# Nanobody variants against peptidyl-prolyl cis-trans isomerase C

Target, bacterial peptidyl-prolyl cis-trans isomerase C: MKAQARHILVKTAAEAEQLKQRIAKGEAFDVLAKKFSTCPSAKRGGDLGEVRPGQLVGSIDQVIFKKALREIHGPIKSKFGYHLVQVFYRD

Starting nanobody, numbered sequentially along the chain: EVQLLESGGGEVQPGGSLRLSCAASGFTFSDYHMSWYRQAPGKQREWVSTIYDNGDTLYAESVKGRFTISRDNAKNTLYLQMSSLRAEDTAVYYCARENEDESSDSPIPSHVWGQGTLVTVKP

This is the structural model for those sequences.
């Protein structure tokens, strides 16, 4: 089982929600990830590449493998902060 | 102190069954996703299964249909029921919880691990 996903990590739920609304209005997810995400994946527009179960923190792992494709999920809290996650496909 | 104590390992013939247990203490068990990992000799530790805090489960393809993860939140215990065991299932099995105290900008978790319990499936 594998998936491809991208995410944005920020410090507060309010920041995550603002970015989610900006994406809904047409701003590019990858541009916002490069500007605002605190995760190293920011330099790749938030691209997580190929993800397998158990590789990422559980709150994101659950979204990637259990939740609807293509929709922006979040804010999702983890010990790292707040995430917006989009899953492109999974096997 | 967070502790995870696995038990239930042993030797078994191919096609046999074992039930592993992981007794958890030092944290609010029901708030955490819990996982089983395994490590065969000379190999990297590999993910086996996760049970999420809401009860959803996920399995590695190699064990799907043969292993069942479960939890008893009243007993602070994680289980792995293993059936139709094969020689390739021989490994040390570890109970795992995500480490809360690490500061990281990456969504890749580190884990609190138990000591492991050995499962040997004889050829």
């Amino acid at each position: 089982m594998k998936a491809q996903a991208r995410h944005i990590l920020v410090k507060t739920a309010a920041e995550a929600e603002q970015l989610k609304q900006r994406i809904a209005k047409g701003e590019a997810f990858d541009v916002l990830a490069k500007k605002f995400s605190t995760c190293p994946s920011a330099k790749r527009g938030g691209d997580l590449g190929e993800v397998r179960p158990g590789q990422l923190v559980g709150s994101i792992d659950q979204v990637i493998f259990k939740k609807a494709l293509r929709e922006i999920h979040g804010p999702i809290k983890s010990k790292f902060g707040y995430h917006l996650v989009q899953v492109f496909y999974r096997d | 102190e967070v502790q995870l104590l696995e038990s239930g390992g042993g030797e078994v013939q191919p096609g046999g069954s074992l039930r592993l247990s992981c007794a958890a203490s030092g944290f609010t068990f029901s708030d955490y996703h819990m996982s089983w990992y395994r490590q065969a000799p000379g190999k990297q530790r590999e993910w086996v299964s996760t049970i999420y805090d809401n009860g959803d489960t996920l399995y590695a393809e190699s064990v799907k249909g043969r292993f069942t993860i479960s939890r008893d939140n009243a007993k602070n215990t994680l289980y792995l029921q293993m059936s139709s065991l094969r020689a390739e299932d021989t490994a040390v099995y570890y109970c795992a919880r995500e480490n809360e105290d690490e500061s990281s900008d990456s969504p890749i978790p580190s884990h609190v691990w138990g000591q492991g319990t050995l499962v040997t499936v004889k050829p």

All structures and binding outcomes described here come from computational prediction, and none has been measured.

## Trial 1: Ile108Leu

Problem: Ile108, in the binder's CDR3 loop, only grazes target Gln55, Leu56 and Phe80. Is Ile108Leu expected to increase affinity for the target?

Solution: No; a decrease is expected. The variant has no reliable bound structure. Leucine is the same size as isoleucine but branches farther from the backbone, so shape may matter to the loop here. The starting design remains the incumbent, the best so far.

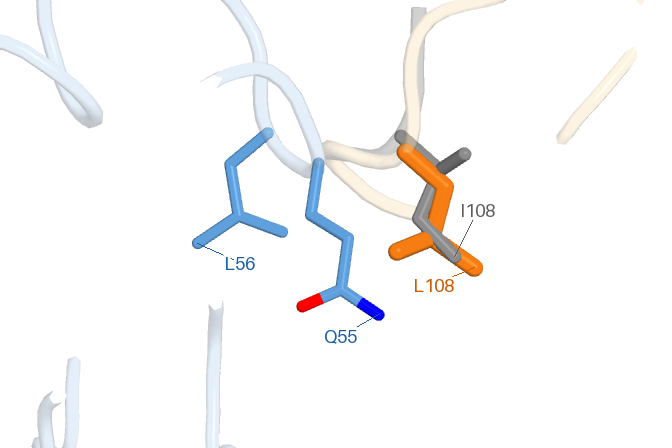
Ile108Leu is shown with the old side chain in gray, the new one in orange, and target Gln55 and Leu56 in blue. These views use one predicted model apiece and draw its polar contacts as dashes; some don't hold up in repeat predictions, and the text doesn't count them.

## Trial 2: His33Thr

Problem: His33 of CDR1 rests against target Gly58 and hydrogen-bonds to the backbone of target Ser59. Does His33Thr give better predicted affinity than the incumbent has?

Solution: No, poorer predicted affinity, and His33 stays. The variant cannot be placed with confidence. Threonine can form hydrogen bonds too, but may be too short to reach the same partner.

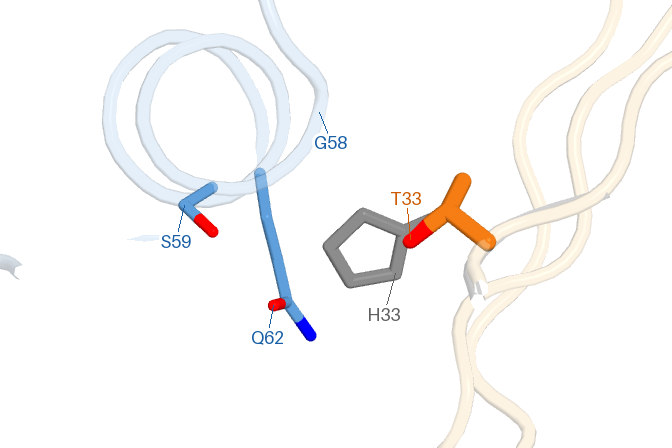
His33Thr is shown with target Gly58, Ser59 and Gln62.

## Trial 3: Ser106Pro

Problem: Ser106 of CDR3 makes only glancing contact with target Cys39, Pro40 and Phe80. Should Ser106Pro be considered a predicted gain-of-binding variant?

Solution: Yes, it is predicted to gain binding and becomes the incumbent. The proline merely brushes target Leu48 and Leu56. Elsewhere, binder Tyr52 meets target Gly58, binder Asp101 meets target Lys79, and binder Asp105 hydrogen-bonds to target His7, which loses its packing with binder Pro107. Proline restricts the backbone and may hold the loop in a favorable shape.

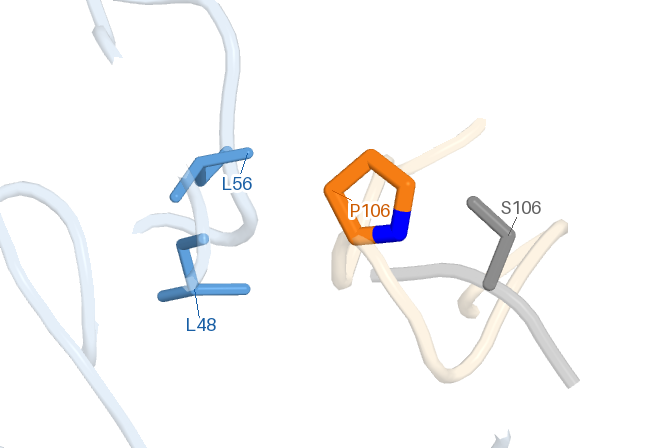
Ser106Pro is shown with target Leu48 and Leu56.

## Trial 4: His33Asp

Problem: Binder His33 lies against target Gly58 and now hydrogen-bonds to both the backbone and side chain of target Ser59. Is the His33Asp variant predicted to be a poorer binder than the incumbent?

Solution: Yes, a far poorer binder is predicted, and the edit is dropped. No dependable complex emerges. Aspartate probably cannot replace the ring's packing, and its negative charge may be costly to bury.

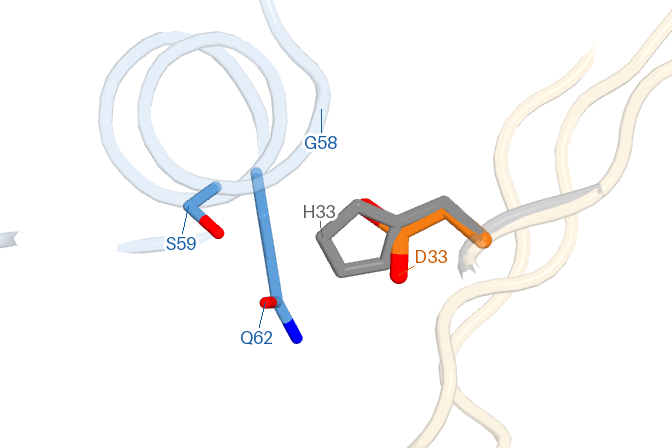
His33Asp is shown with target Gly58, Ser59 and Gln62.

## Trial 5: Asp105His

Problem: Asp105 of CDR3 sits against target Cys39, Pro40 and Ser41, hydrogen-bonding to target His7 and to the side chain and backbone of Ser41. Is Asp105His expected to increase affinity?

Solution: No; a large decrease is expected, so Asp105 stays. The variant's placement is uncertain. A bulkier, mostly neutral ring may be unable to reproduce the small carboxylate's polar interactions.

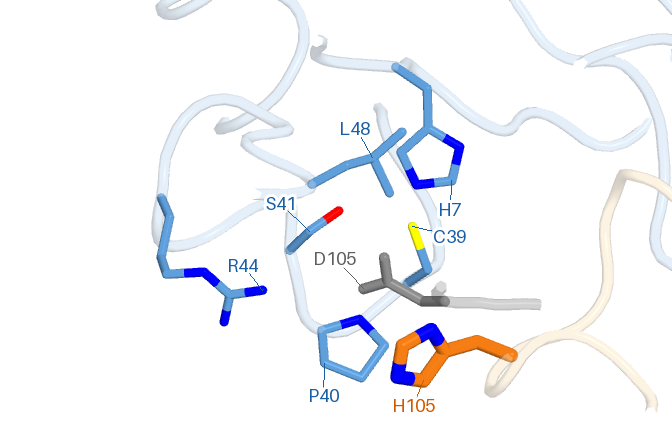
Asp105His is shown with target His7, Cys39, Pro40 and Ser41.

## Trial 6: Pro106Trp

Problem: Binder Pro106 only skims target Leu48 and Leu56. Does Pro106Trp give better predicted affinity than the incumbent has?

Solution: No, poorer predicted affinity, and proline is kept. Tryptophan packs against target Cys39 and Pro40, while binder Leu58 and Pro109 reach target Met1 and Gln55, respectively. However, binder His33 loses its bond to the side chain of target Ser59, and binder Trp47 and Asp101 lose packing with target Gly54 and Lys79. The added surface apparently cannot offset these losses and a freer backbone.

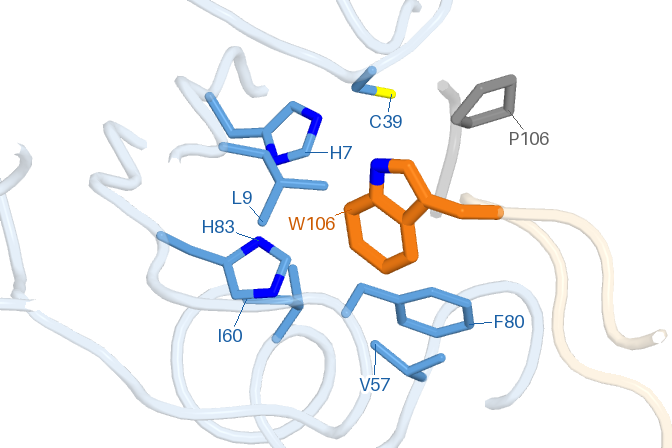
Pro106Trp is shown with target residues including His7, Leu9, Cys39 and Phe80.

## Trial 7: Asp101Ser

Problem: Asp101 of CDR3 lies against target Val57, Lys79 and Phe80. Should Asp101Ser be considered a predicted gain-of-binding variant?

Solution: No, a large loss of binding is predicted, and the incumbent stands. There is no trustworthy bound structure to inspect. Serine is shorter and uncharged, so it may forfeit both packing and attraction to the target's lysine.

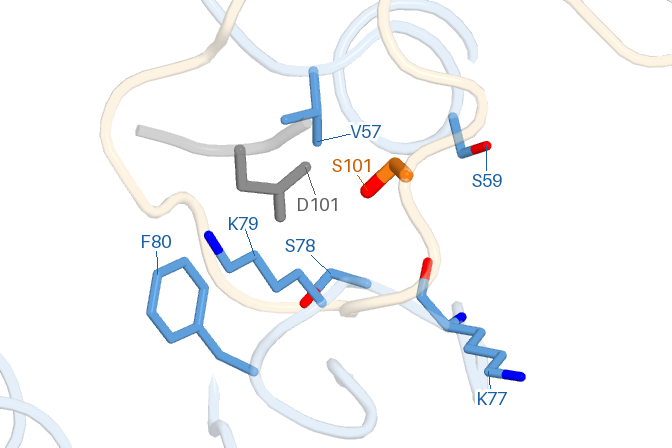
Asp101Ser is shown with target residues including Val57, Lys79 and Phe80.

## Trial 8: Pro107Val

Problem: Pro107 of CDR3 contacts target Leu56, Val57, Ile60 and His83, and shares a backbone-to-backbone hydrogen bond with Val57. Is the Pro107Val variant predicted to be a poorer binder than the incumbent?

Solution: No, it is predicted to be a better binder and becomes the incumbent. Valine keeps the backbone bond and packs against target His7, Leu56 and Ile60. The backbones of binder Glu100 and Ser103 now bond to target Lys79, and binder Pro106 reaches target Leu9. In exchange, binder Asp101 and Ser104 lose packing with target Lys79 and Phe80, and binder Asp105 loses its bond to target His7. Valine may let the loop resettle while keeping this position hydrophobic.

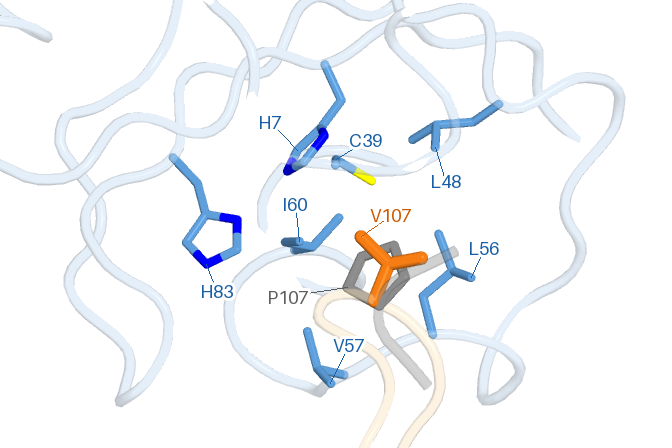
Pro107Val is shown with target residues including His7, Leu56, Val57 and Ile60.

## Trial 9: Asp53Glu

Problem: Asp53 of CDR2 has no lasting contact with the target. Is Asp53Glu expected to increase affinity?

Solution: No; essentially no change is expected, and the edit is not kept. Glutamate also stays clear of the target. Binder Leu58 trades target Pro53 for Lys66, and binder His33 loses a bond to target Ser59. Keeping the same charge outside the contact surface probably matters little.

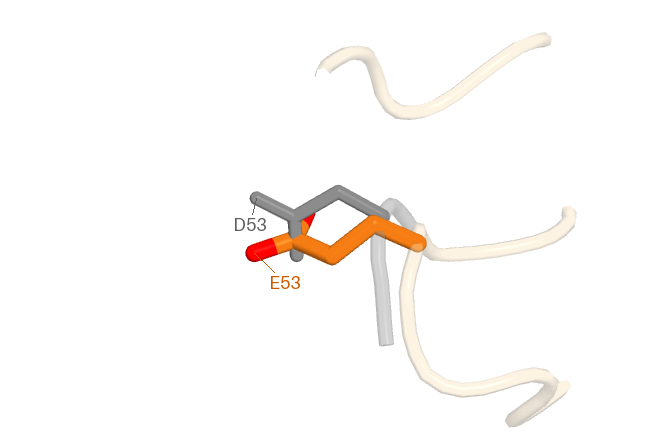
Asp53Glu is shown with no target residue near enough to draw.

## Trial 10: Pro109Ala

Problem: Pro109 of CDR3 rests on target Leu56 and Val57. Does Pro109Ala give better predicted affinity than the incumbent has?

Solution: No, far poorer predicted affinity, so Pro109 stays. Alanine still touches target Leu56 and adds a backbone-to-backbone bond with target Gln55, but leaves Val57. Among other shifts, binder Trp47 and Tyr52 lose packing with target Gly54 and Gly58. The proline ring likely supplies hydrophobic cover and stiffness that the new bond cannot replace.

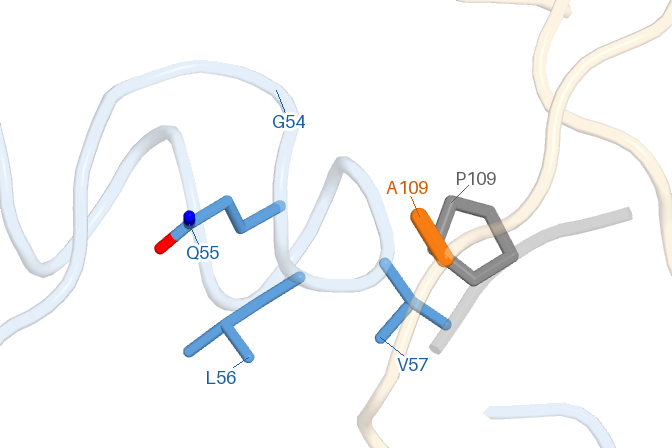
Pro109Ala is shown with target Gly54, Gln55, Leu56 and Val57.

## Trial 11: Pro106Met

Problem: Binder Pro106 now nestles against target Leu9, Cys39, Pro40 and Phe80. Should Pro106Met be considered a predicted gain-of-binding variant?

Solution: No, it is predicted to lose binding heavily and is set aside. No convincing bound arrangement is found. Methionine suits nonpolar neighbors, but its flexible chain probably leaves the loop without proline's restraint.

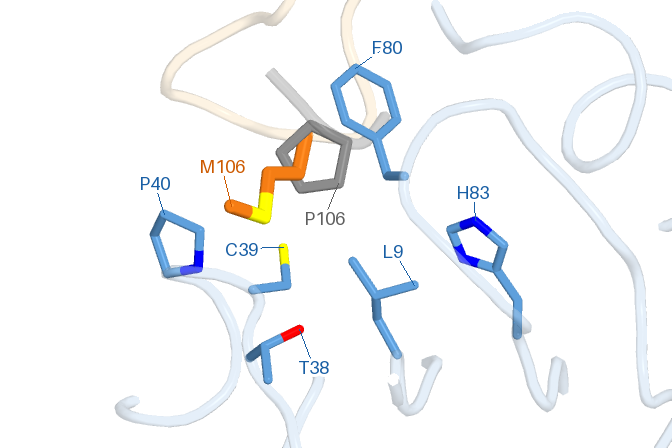
Pro106Met is shown with target residues including Leu9, Cys39, Pro40 and Phe80.

## Trial 12: Pro106Ile

Problem: A branched hydrophobic residue replaces the same binder proline, beside target Leu9, Cys39, Pro40 and Phe80. Is the Pro106Ile variant predicted to be a poorer binder than the incumbent?

Solution: Yes, a far poorer binder is predicted, and its contacts cannot be assigned reliably. Proline stays, having outperformed serine, tryptophan, methionine and isoleucine. That range suggests its backbone geometry matters more than size or hydrophobicity.

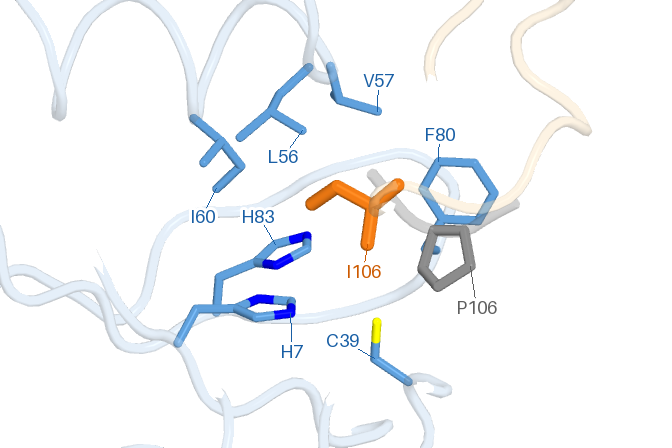
Pro106Ile is shown with target residues including His7, Cys39, Leu56 and Phe80.

## Trial 13: Glu98Ala

Problem: Glu98 of CDR3 leans on target Val57 and hydrogen-bonds to the backbone of target Gly58. Is Glu98Ala expected to increase affinity?

Solution: No; a large decrease is expected, and Glu98 is retained. Alanine makes only faint contact with target Leu56. Binder His33 exchanges its bonds to target Ser59 for one to the Leu56 backbone, and binder Trp47 leaves target Gly54. Glutamate's long reach to the target backbone seems to keep neighboring contacts aligned.

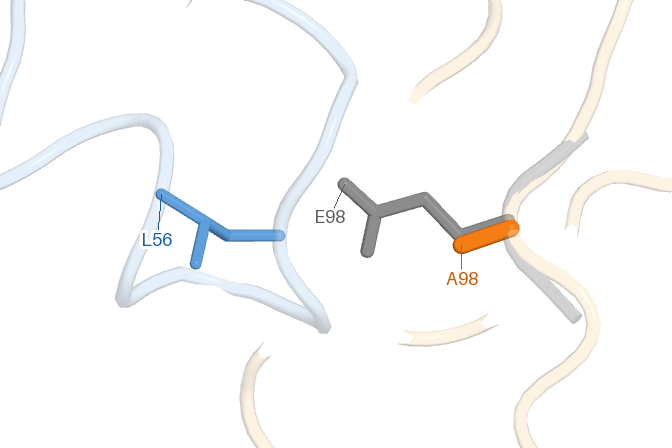
Glu98Ala is shown with target Leu56.

## Trial 14: Val107Leu

Problem: Binder Val107 touches target His7, Leu56 and Ile60, and its backbone bonds to that of target Val57. Does Val107Leu give better predicted affinity than the incumbent has?

Solution: Yes, better predicted affinity, making this the new incumbent. Leucine keeps the backbone bond and the contact with target His7, and trades target Leu56 and Ile60 for Cys39. Binder Glu100 and Ser103 gain packing with target Ser78 and Phe80, while binder Pro106 leaves target Pro40. The longer nonpolar side chain may seat the whole loop more favorably.

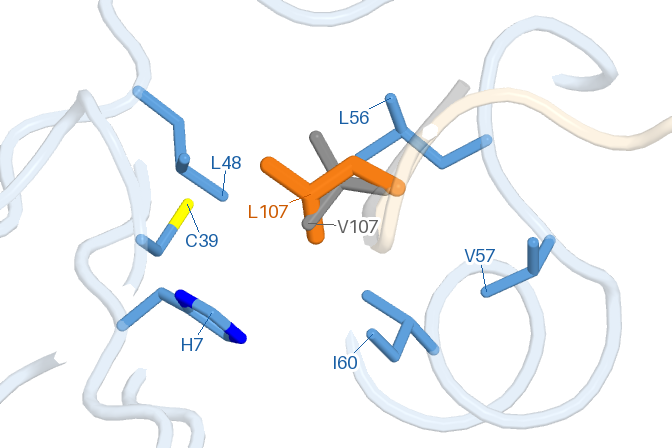
Val107Leu is shown with target residues including His7, Cys39, Leu56, Val57 and Ile60.

## Trial 15: His33Arg

Problem: Binder His33 covers target Gly58 and hydrogen-bonds to target Ser59. Should His33Arg be considered a predicted gain-of-binding variant?

Solution: No, predicted binding falls sharply, and histidine stays. Arginine still covers target Gly58 but lacks the Ser59 bond. Despite new contacts with target Gln62 and Lys66, binder Tyr52 loses packing with target Asp61, and binder Glu100 loses target Ser78 and a bond to the Lys79 backbone. Since threonine and aspartate also fare worse, a compact hydrogen-bonding ring seems to fit best.

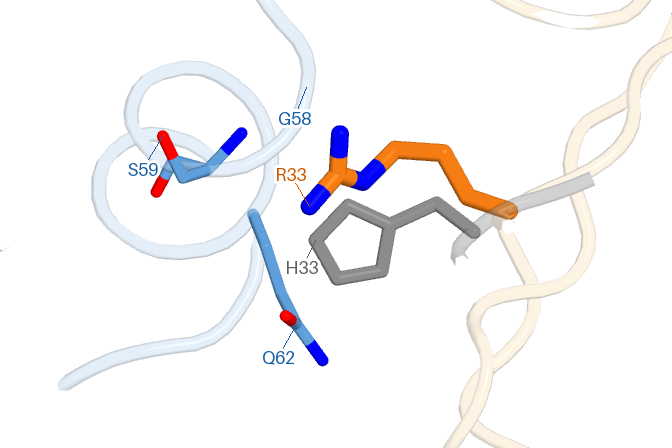
His33Arg is shown with target Gly58, Ser59 and Gln62.

## Trial 16: Asp105Leu

Problem: Binder Asp105 now does no more than brush target Phe80. Is the Asp105Leu variant predicted to be a poorer binder than the incumbent?

Solution: Yes, a poorer binder is predicted, so the incumbent holds. Leucine likewise only grazes target Phe80. Binder Pro106 and Leu107 add packing, but binder Tyr52 loses packing with target Asp61, and binder Glu100 loses target Ser78 and its bond to the Lys79 backbone. A hydrophobic group with little to bury against may disturb the loop.

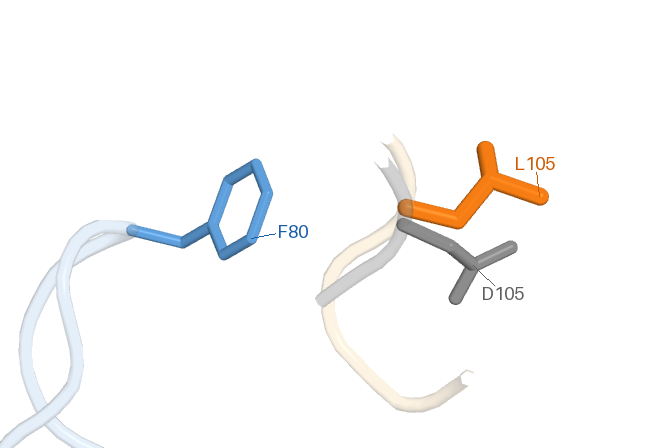
Asp105Leu is shown with target Phe80.

## Trial 17: Tyr52Lys

Problem: Tyr52 of CDR2 spans target Gly58, Asp61 and Gln62, hydrogen-bonding to Asp61. Is Tyr52Lys expected to increase affinity?

Solution: No; a large decrease is expected, and tyrosine is kept. The variant finds no well-defined position on the target. Lysine could in principle pair with target Asp61, but probably cannot replace a broad, rigid ring.

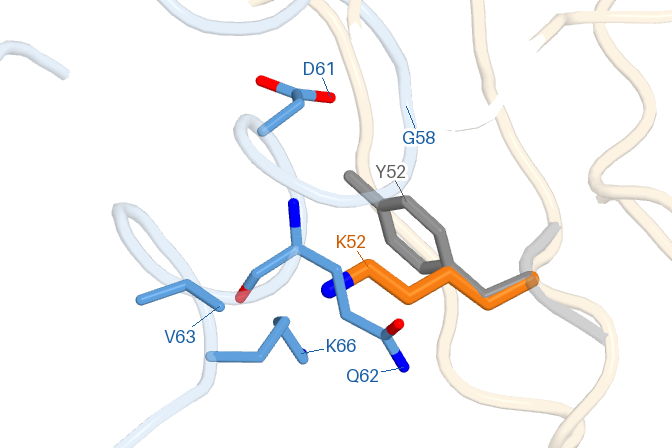
Tyr52Lys is shown with target residues including Gly58, Asp61, Gln62 and Lys66.

## Trial 18: Asp105Val

Problem: Binder Asp105 remains in light contact with target Phe80. Does Asp105Val give better predicted affinity than the incumbent has?

Solution: No, far poorer predicted affinity, and Asp105 stays. Valine touches target Phe80 just as lightly, while binder Leu107 and Pro109 gain packing with target Ile60 and Gln55. These contacts do not explain the decline. With histidine and leucine also worse, aspartate may support the loop's shape or solvation.

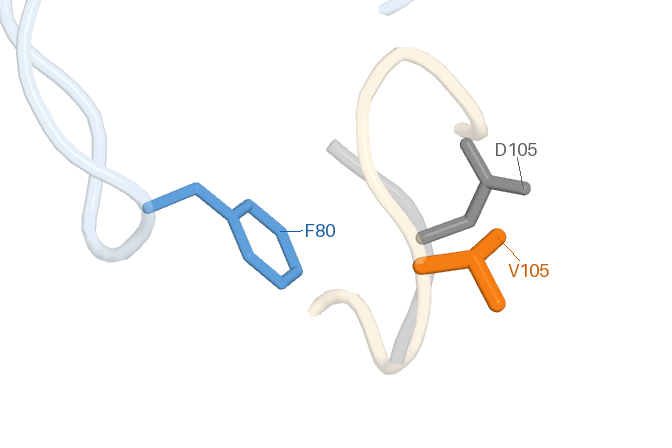
Asp105Val is shown with target Phe80.

## Trial 19: Tyr52Gln

Problem: Binder Tyr52 still lies across target Gly58, Asp61 and Gln62, with its hydrogen bond to Asp61. Should Tyr52Gln be considered a predicted gain-of-binding variant?

Solution: No, a large loss of binding is predicted, and the incumbent stands. The modelled complex is too uncertain to read. Like lysine, glutamate can donate a hydrogen bond but has no ring, which suggests that polarity alone is insufficient here.

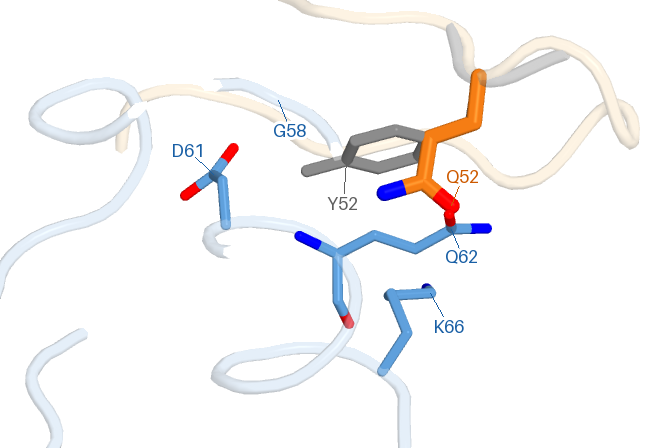
Tyr52Gln is shown with target Gly58, Asp61, Gln62 and Lys66.

## Ser106Pro + Pro107Leu

The best design overall carries Ser106Pro + Pro107Leu, the latter reached by way of valine. It is predicted to bind far better than the start, and its interface is modelled with confidence.

Final sequence: EVQLLESGGGEVQPGGSLRLSCAASGFTFSDYHMSWYRQAPGKQREWVSTIYDNGDTLYAESVKGRFTISRDNAKNTLYLQMSSLRAEDTAVYYCARENEDESSDPLIPSHVWGQGTLVTVKP

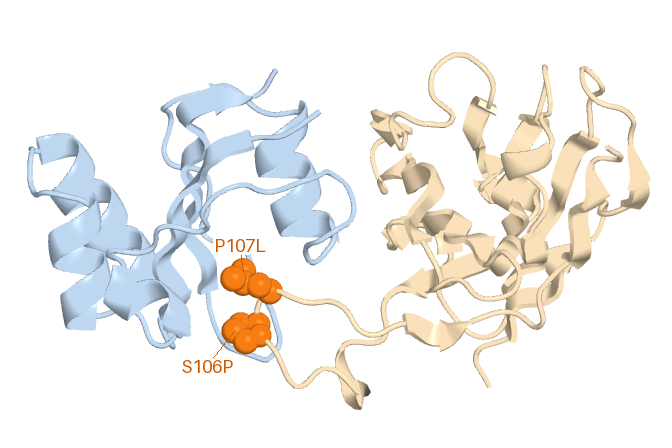
The whole final complex is shown with the target in pale blue, the binder in pale orange, and the side chains of Ser106Pro + Pro107Leu as orange spheres.

## What this target wants from a binder

The predictions favor a well-shaped CDR3 that presents nonpolar side chains: Pro106 against target Leu9 and Phe80, Leu107 against target His7 and Cys39, and Pro109 against target Leu56 and Val57. Proline's value depends on position. It is preferred at binder positions 106 and 109, whereas at 107 valine does better and leucine better still, each keeping the backbone bond to target Val57.

Around this core, they favor side chains that both pack and hydrogen-bond: the compact ring of binder His33 at target Gly58 and Ser59, the aromatic binder Tyr52 at target Asp61 and Gln62, and the long, acidic binder Glu98 at target Val57 and Gly58. Aspartate is preferred over the replacements tried at binder positions 101 and 105. Binder Trp47, Asn54, Asp56, Thr57, Leu58, Glu100 and Ser103 also contact the target, though no trial tests them.

The predictions weigh against removing the rings at binder positions 33, 52, 106 and 109, shortening Glu98 or Asp101, and making position 105 hydrophobic. They also advise care with residues that scarcely meet the target, since even the conservative Ile108Leu lowers predicted affinity.